The nanobody in this study covers a mostly helical surface on its target, the molybdopterin synthase sulfur carrier subunit from Basidiomycota. That surface, which also takes in a little loop and strand, mixes hydrophobic, polar and charged side chains.

Target sequence: MSNGTPSVRVLYFASARTTIGHSSETISLPTTPFPLASLITLIANKYSSRGAEAVLRTCRWSVDNTLIEIDELIEWTLHGREEVAAIPPVSGG

Starting nanobody sequence: QLQLVESGGGLVQAGGSMRLSCAASRNVEYMTMGWHRQAPGKQRELVAKIVGDSTDYADSVKGRFTISRDNTKNTVYLQMNSLKVEDTAVYYCAADIIGADRHYWGQGTQVTVSS

Structure prediction before any mutation:
């Protein structure tokens, strides 16, 4: 535990990558377990000057290559070491 | 499930102030919370929203209205100052979660501003 709190790697695809300005980052979790919905809110706030909320609202989300169903997102929790992906829709969709 | 209950509406004279409250039935810290309003014959419009520490307001209410939240009480507030007749509307509390297609609405509370 020498280097701090648990963290997750977040991947940004397509329009999320463009808006946020990079393809991935490591985010420390303020607590564990940490709700996925809370992580998404943290990201929206972190990049609020870039207007990230709008693109993030279009995204589906995956955790460790498992696409999270929209109605399950509220209850999903992170524990550290997960890979979280923001997957915006393709054009027109 | 999440339930939202608005309170604090009523009749107020132009130039006056009013505070609306929205009590949530559970923790809403990770949600986008907002106030919308619908005046007679008009479409419902966003008035104010709060996401984490970030707030946003419709141009027509900037400088007059303030949204805030108290996460220990699961409550969101709308402080409305310098009220105008055109602020007359039904005000709705709304919540949603970024990343989910889940939207929650209260039943609304009437605000009537008399001249």
């Amino acid at each position: 535990m020498s280097n701090g709190t648990p963290s997750v790697r977040v991947l940004y695809f397509a329009s999320a990558r463009t808006t946020i300005g990079h393809s991935s980052e490591t985010i420390s979790l303020p607590t564990t377990p940490f709700p996925l919905a809370s992580l998404i809110t943290l990201i929206a706030n972190k990049y609020s000057s870039r207007g990230a909320e709008a693109v993030l609202r279009t995204c589906r989300w995956s955790v460790d290559n498992t696409l999270i169903e929209i109605d399950e997102l509220i209850e999903w929790t992170l524990h550290g070491r997960e890979e979280v992906a923001a997957i915006p829709p393709v054009s027109g969709g | 499930q999440l339930q939202l209950v608005e309170s604090g509406g009523g009749l107020v004279q132009a130039g006056g102030s009013m505070r609306l409250s929205c009590a949530a039935s559970r923790n809403v810290e990770y949600m986008t919370m907002g106030w919308h309003r619908q005046a007679p014959g008009k479409q419902r419009e966003l008035v104010a929203k709060i996401v984490g520490d970030s707030t946003d307001y419709a141009d027509s209410v900037k400088g007059r209205f303030t949204i805030s939240r108290d996460n220990t009480k699961n409550t969101v507030y709308l402080q409305m100052n310098s009220l105008k007749v055109e602020d007359t509307a039904v005000y709705y509390c709304a919540a949603d979660i970024i990343g989910a297609d889940r939207h929650y609405w209260g039943q609304g509370t009437q605000v009537t501003v008399s001249s």

All structures and changes in binding described here come from computation, not from laboratory measurement. Residues are numbered sequentially along each chain, without an antibody numbering scheme. Edits are always in the binder, and each mutant is compared with the parent sequence, the best design up to that point.

## Mutant 1: D96G+I97G+G99I

What happens when D96G+I97G+G99I rewrites three positions in CDR3?

Prediction: Computed binding goes down sharply, and no reliable pose remains. In the parent sequence, binder D96 forms a salt bridge with target R57, binder I97 rests against target A37 and I74, and binder G99 grazes target I40, W61 and L73. Two interacting side chains disappear while a bulky one arrives, so no single edit can be blamed.

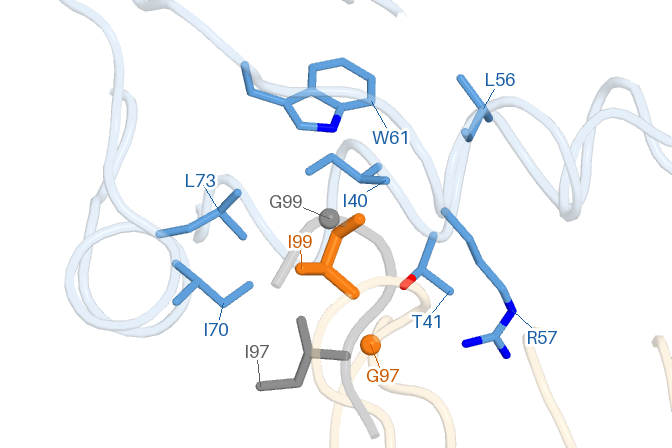
G99I and I97G beside target I40, T41, L56, R57, W61, I70 and L73, with old side chains gray, new ones orange and target residues blue. Throughout, dashed lines are the polar contacts of just the one model drawn; only those that persist from model to model count as bonds in the text.

## Mutant 2: I98E

How does I98E, a new negative charge in CDR3, fare?

Prediction: Predicted affinity falls steeply. Binder I98 lies against target I40, E53, L56 and R57, whereas the mutant cannot be placed with confidence. Glutamate probably pays twice here, by shedding water among hydrophobic side chains and by approaching the like charge of target E53.

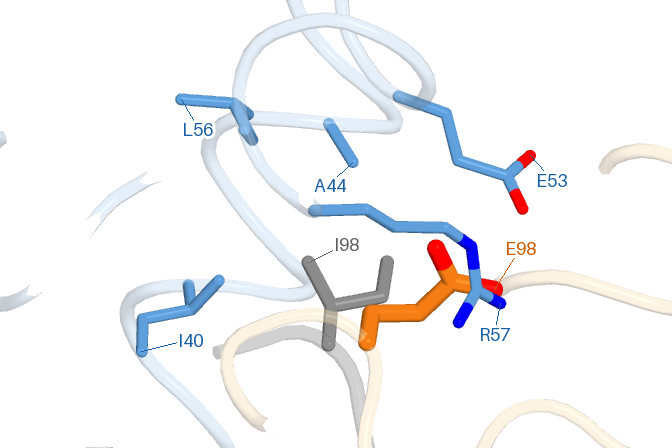
I98E laid onto the parent's pose, with target I40, A44, E53, L56 and R57.

## Mutant 3: G99M

What does G99M do on its own in CDR3?

Prediction: It is predicted to be very harmful. The glycine only skims target I40, W61 and L73, and with methionine the complex has no dependable arrangement. There may be too little room for a long side chain, or the loop may need a backbone shape that glycine adopts more easily.

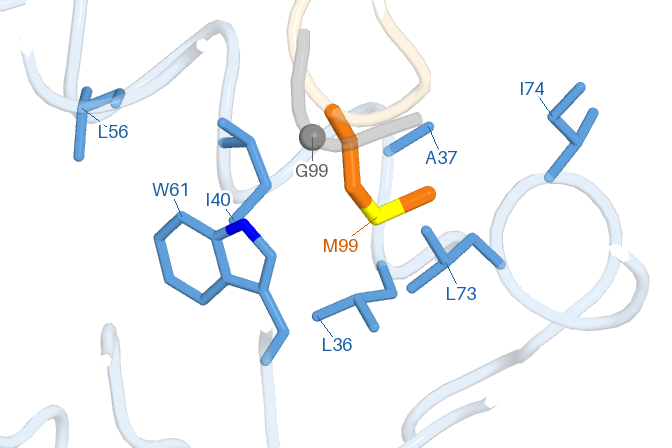
G99M among target L36, A37, I40, L56, W61, L73 and I74.

## Mutant 4: S54E+D96W+D101M

What follows from S54E+D96W+D101M, spread across CDR2 and CDR3?

Prediction: Predicted affinity falls a long way, and the pose becomes uncertain. In the parent sequence, binder S54 just reaches target N45 and S48, and binder D101 just reaches target I70. Binder D96 has the most obvious interaction to lose, its salt bridge with target R57, but this mutant does not separate the edits.

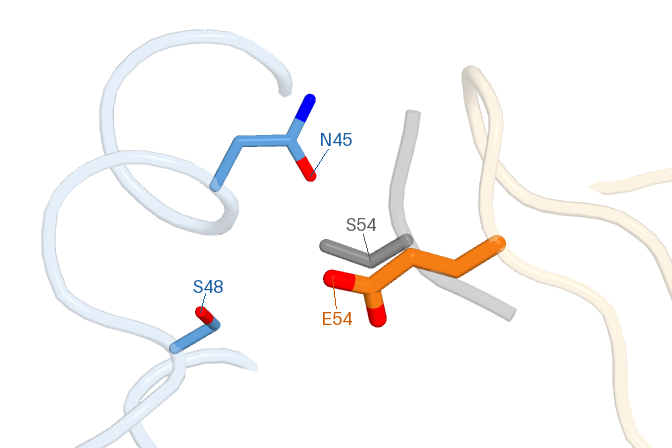
S54E next to target N45 and S48.

## Mutant 5: G52L

How does the design respond to G52L in CDR2?

Prediction: Computed binding goes up. Glycine hardly meets target T41 and N45, while leucine settles against both and against target L42, probably covering surface that was left open. Elsewhere, binder S54 gains a hydrogen bond to target N45 and binder A100 meets target I74, although binder T32 loses its hydrogen bond to target R57. G52L joins the parent sequence.

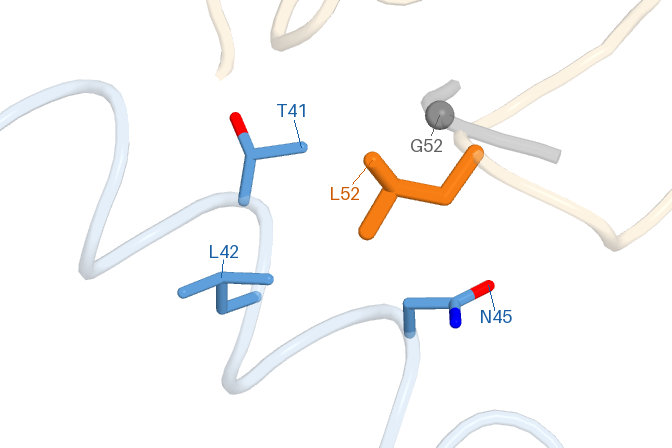
G52L with target T41, L42 and N45.

## Mutant 6: Y30I

What is the effect of Y30I, which trades an aromatic side chain in CDR1 for a branched one?

Prediction: The edit is predicted to be strongly harmful. Tyrosine lies across target F34, S38 and L42 and has a backbone hydrogen bond with target T41. Isoleucine keeps only the contact with target S38, which suggests that hydrophobicity cannot replace the ring's reach and breadth.

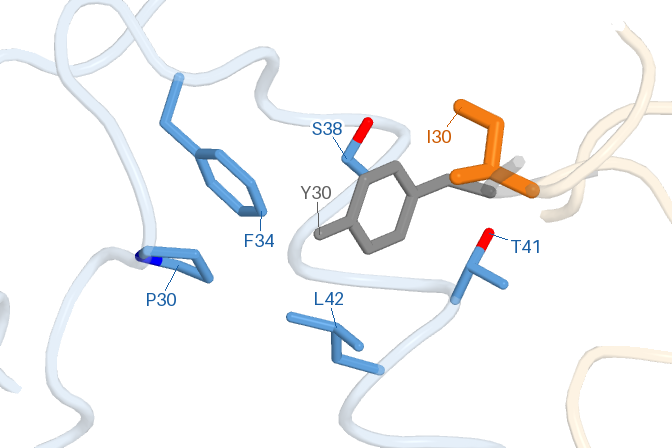
Y30I with target P30, F34, S38, T41 and L42.

## Mutant 7: D96N

What happens when D96N turns a CDR3 acid into its amide?

Prediction: Predicted affinity falls sharply, with no trustworthy pose left. Binder D96 pairs with target R57 while sitting near the like charge of target E53. Asparagine has almost the same shape but no charge, so the salt bridge appears to be worth much more than any relief from repulsion.

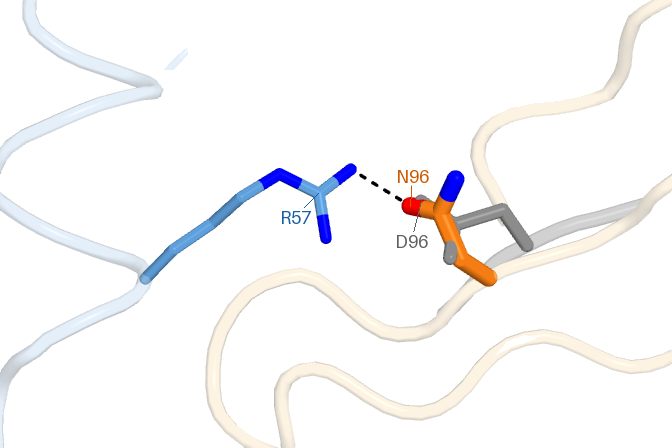
D96N beside target R57.

## Mutant 8: Y30Q+D96F+I97Q

How does Y30Q+D96F+I97Q, spanning CDR1 and CDR3, compare with the parent sequence?

Prediction: Computed binding goes down heavily, and the binder's placement is unresolved. The edits remove the ring lying on target F34, S38 and L42, the charge paired with target R57, and an isoleucine touching target I74. Separate edits at binder positions 30 and 96 are already costly, so little can be concluded about I97Q itself.

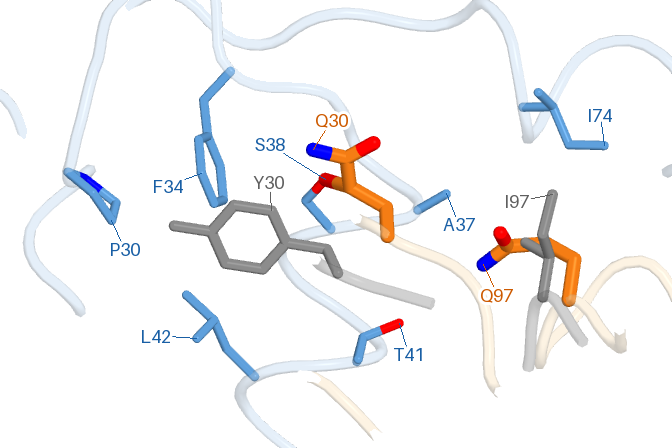
Y30Q and I97Q with target P30, F34, A37, S38, T41, L42 and I74.

## Mutant 9: S54L

What does S54L, a polar-to-hydrophobic edit in CDR2, do?

Prediction: It is predicted to be harmless, with no real gain either. Serine's hydrogen bond to target N45 gives way to leucine packing against the same residue, apparently an even trade. The parent sequence keeps S54.

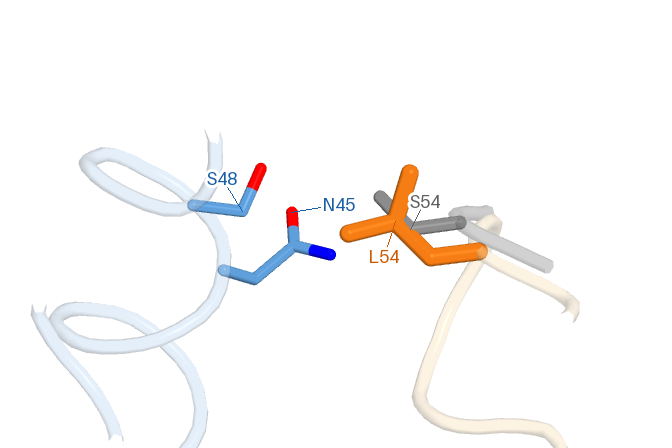
S54L near target N45 and S48.

## Mutant 10: Y30H

How does Y30H, exchanging one ring for another in CDR1, turn out?

Prediction: Predicted affinity falls. Histidine only brushes target A37, S38 and T41, giving up tyrosine's hold on target F34 and L42. Binder L52 and S54 also lose their contacts with target N45, and a new salt bridge from binder R102 to target D71 does not make up the difference. The loss is milder than with isoleucine, but this smaller, more polar ring still seems a poor substitute.

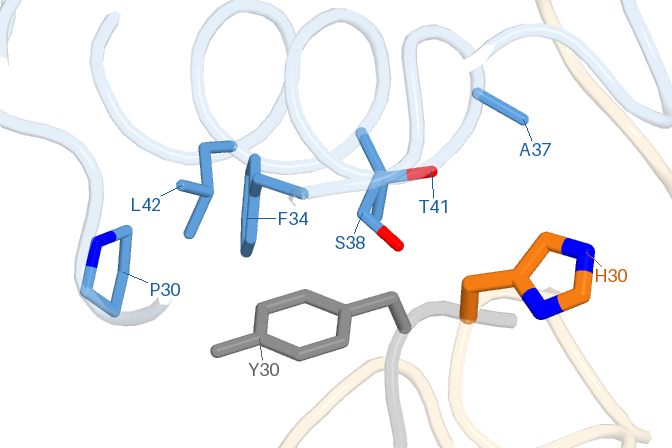
Y30H with target P30, F34, A37, S38, T41 and L42.

## Mutant 11: S54D+D96W+I97K

What results when S54D+D96W+I97K redistributes charge in CDR2 and CDR3?

Prediction: The combination is predicted to be severely harmful and yields no convincing pose. In the parent sequence, these positions supply a hydrogen bond to target N45, a salt bridge with target R57 and packing against target I74, respectively. Losing the charge at binder position 96 could be enough, judging by D96N, though the other edits may contribute.

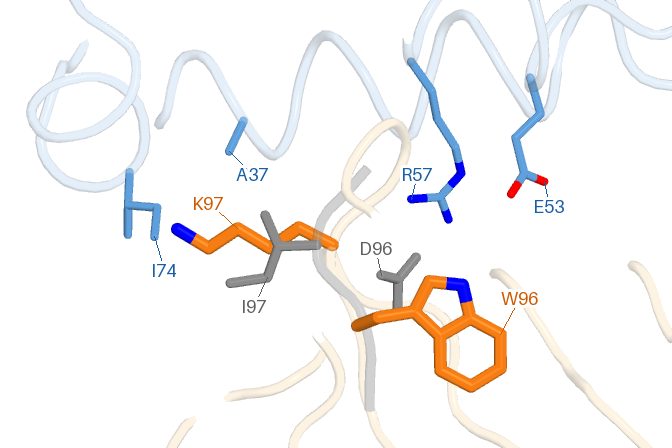
I97K and D96W laid onto the parent's pose, with target A37, E53, R57 and I74.

## Mutant 12: K49R

What does K49R, a swap of positive side chains in CDR2, change?

Prediction: Computed binding stays about level. Arginine keeps lysine's salt bridge with target E53 but also comes near the positive charge of target R57, which may offset any benefit of its broader charged group. The parent sequence is unchanged.

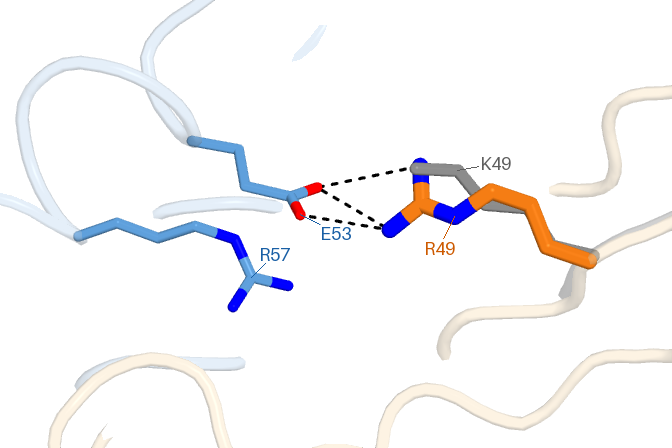
K49R beside target E53 and R57.

## Mutant 13: I98T

How does I98T, a smaller and more polar side chain in CDR3, fare?

Prediction: Computed binding goes down, and the pose shifts. Isoleucine contacts target I40, E53 and R57, whereas threonine sits against target T41, A44 and E53, with a backbone hydrogen bond to target T41. Binder Q1 now reaches target E75, and binder L2 and R26 reach target I74. However, binder I97 and A100 leave target I74, and binder S54 loses its bond to target N45. Together with I98E, this suggests that the position needs hydrophobic bulk.

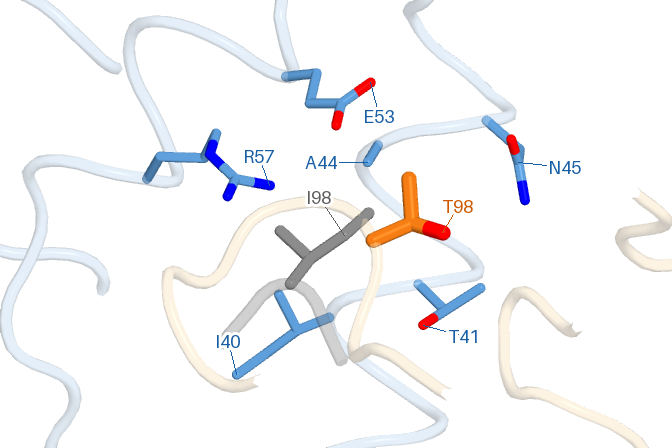
I98T with target I40, T41, A44, N45, E53 and R57.

## Mutant 14: K49R+V51L+R102G

What happens with K49R+V51L+R102G, two edits in CDR2 and one in CDR3?

Prediction: Predicted affinity rises. Binder L51 presses against target T41 and N45, which valine scarcely reaches. Binder R49 makes only faint contact with target E53 in place of the salt bridge, and binder G102 gives up arginine's packing against target I74.

Binder L2 now lies on target I74, binder R26 hydrogen-bonds to that residue's backbone, and binder Q1 gains a backbone hydrogen bond with target E75. Meanwhile, binder Y30 loses its packing with target S38 and its bond to target T41, and binder L52 leaves target L42. Since K49R alone is neutral, the gain probably involves V51L, R102G or the combination. All three edits enter the parent sequence.

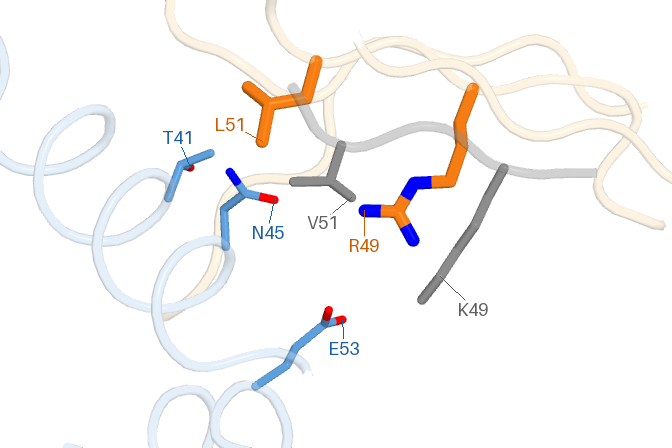
V51L and K49R with target T41, N45 and E53.

## Mutant 15: M31L

What is the effect of M31L in CDR1?

Prediction: The edit is predicted to be very helpful. Methionine leans on target I74, while leucine rests on target A37, whose small methyl side chain is a natural partner for a compact hydrophobic group. In CDR3, binder A100 gains packing with target I70 and binder D101 with target R57, so part of the benefit may come from that loop seating better. M31L is carried into the parent sequence.

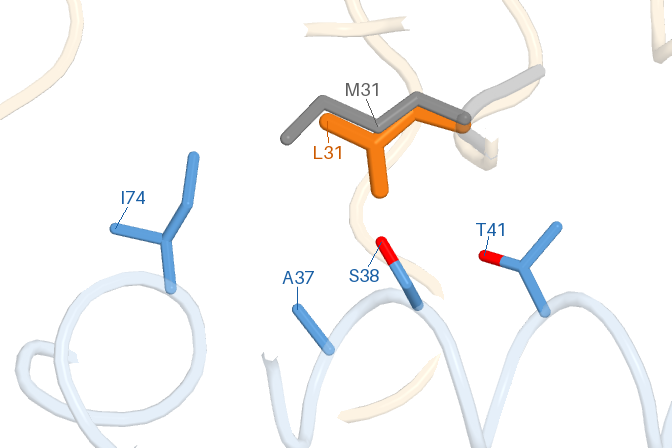
M31L with target A37, S38, T41 and I74.

## Mutant 16: D101W

How does the design respond when D101W puts a large ring in CDR3?

Prediction: Computed binding goes down steeply. In the current parent sequence, binder D101 both lies against target R57 and forms a salt bridge with it. Tryptophan contacts target I70 instead, and binder A100 loses its own contact there. The new hydrophobic contact seems a poor return for the charge pair.

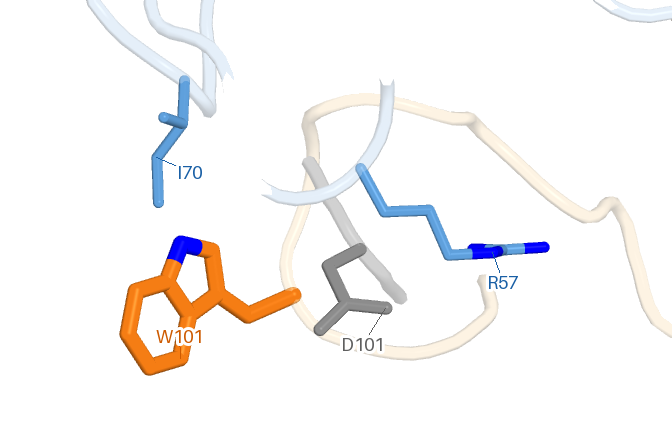
D101W with target R57 and I70.

## Mutant 17: L31I

What happens when L31I replaces a CDR1 leucine with its isomer?

Prediction: Predicted affinity falls greatly. Isoleucine keeps the contact with target A37 and adds target S38 and I74, and binder Y30 regains packing with target S38. Yet binder L2, A100 and D101 lose their packing with target I74, I70 and R57, respectively. Branching next to the backbone may unsettle the wider interface, so more local contact need not mean a better design.

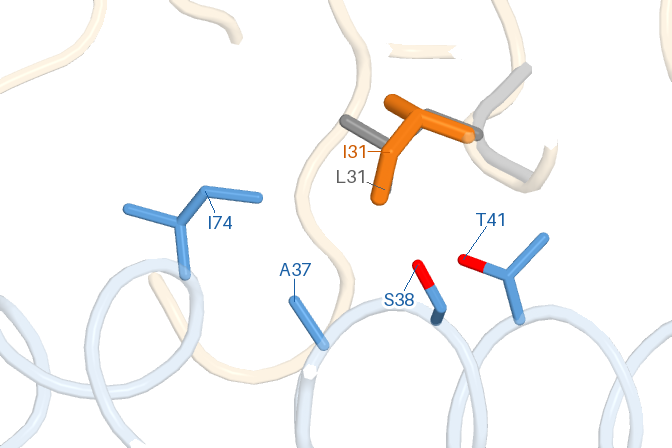
L31I with target A37, S38, T41 and I74.

## Mutant 18: D101Q

What does D101Q, a polar but uncharged edit in CDR3, do?

Prediction: It is predicted to be highly harmful. Glutamine loses both the packing and the salt bridge with target R57 and merely grazes target I70, while binder A100 again loses its packing with that isoleucine. With an aromatic and a polar replacement both faring badly, aspartate's negative charge is the likely requirement.

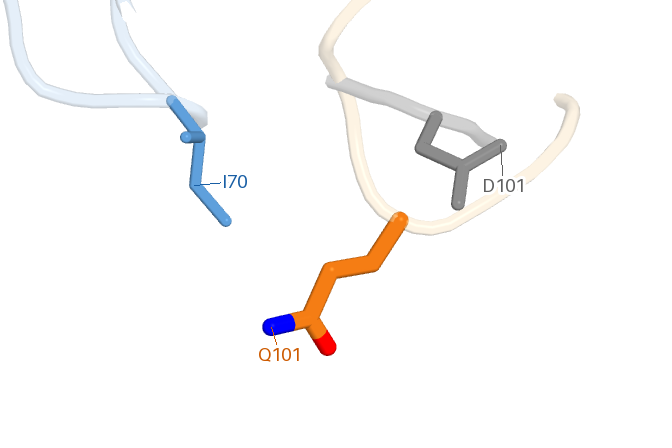
D101Q near target I70, with the parent binder laid onto the mutant's pose.

## What this target wants from a binder

The best design overall is mutant 15, which carries M31L+K49R+V51L+G52L+R102G relative to the start. Its predicted affinity is far higher than the starting nanobody's, and its interface is modelled with confidence.

Final nanobody sequence: QLQLVESGGGLVQAGGSMRLSCAASRNVEYLTMGWHRQAPGKQRELVARILLDSTDYADSVKGRFTISRDNTKNTVYLQMNSLKVEDTAVYYCAADIIGADGHYWGQGTQVTVSS

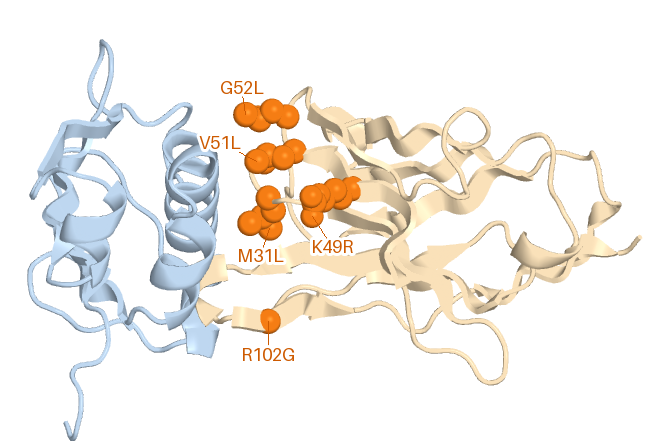
The whole final complex, with the target pale blue, the binder pale orange and side chains that differ from the start as orange spheres.

In CDR3, the predictions favor aspartates at binder positions 96 and 101, both paired with target R57. Between them, they favor hydrophobic I98 against target I40, E53, L56 and R57, followed by glycine at position 99. Binder A100 adds a contact with target I70.

In CDR1, they favor the large ring of binder Y30 over target P30, F34 and L42, and leucine at binder position 31 against target A37. In CDR2, they favor leucine at position 52 and, on evidence from a combined mutant only, leucine at position 51 against target T41 and N45. Binder Q1, L2, R26 and Y104 complete the interface around target I74 and E75, although no edit tests them. There is some latitude at binder position 49, which takes lysine or arginine, and at position 54, which takes serine or leucine.

The predictions argue against neutralizing either aspartate, making binder position 98 polar, adding bulk at 99, shrinking the tyrosine at 30, or treating methionine and isoleucine as equivalents of leucine at 31.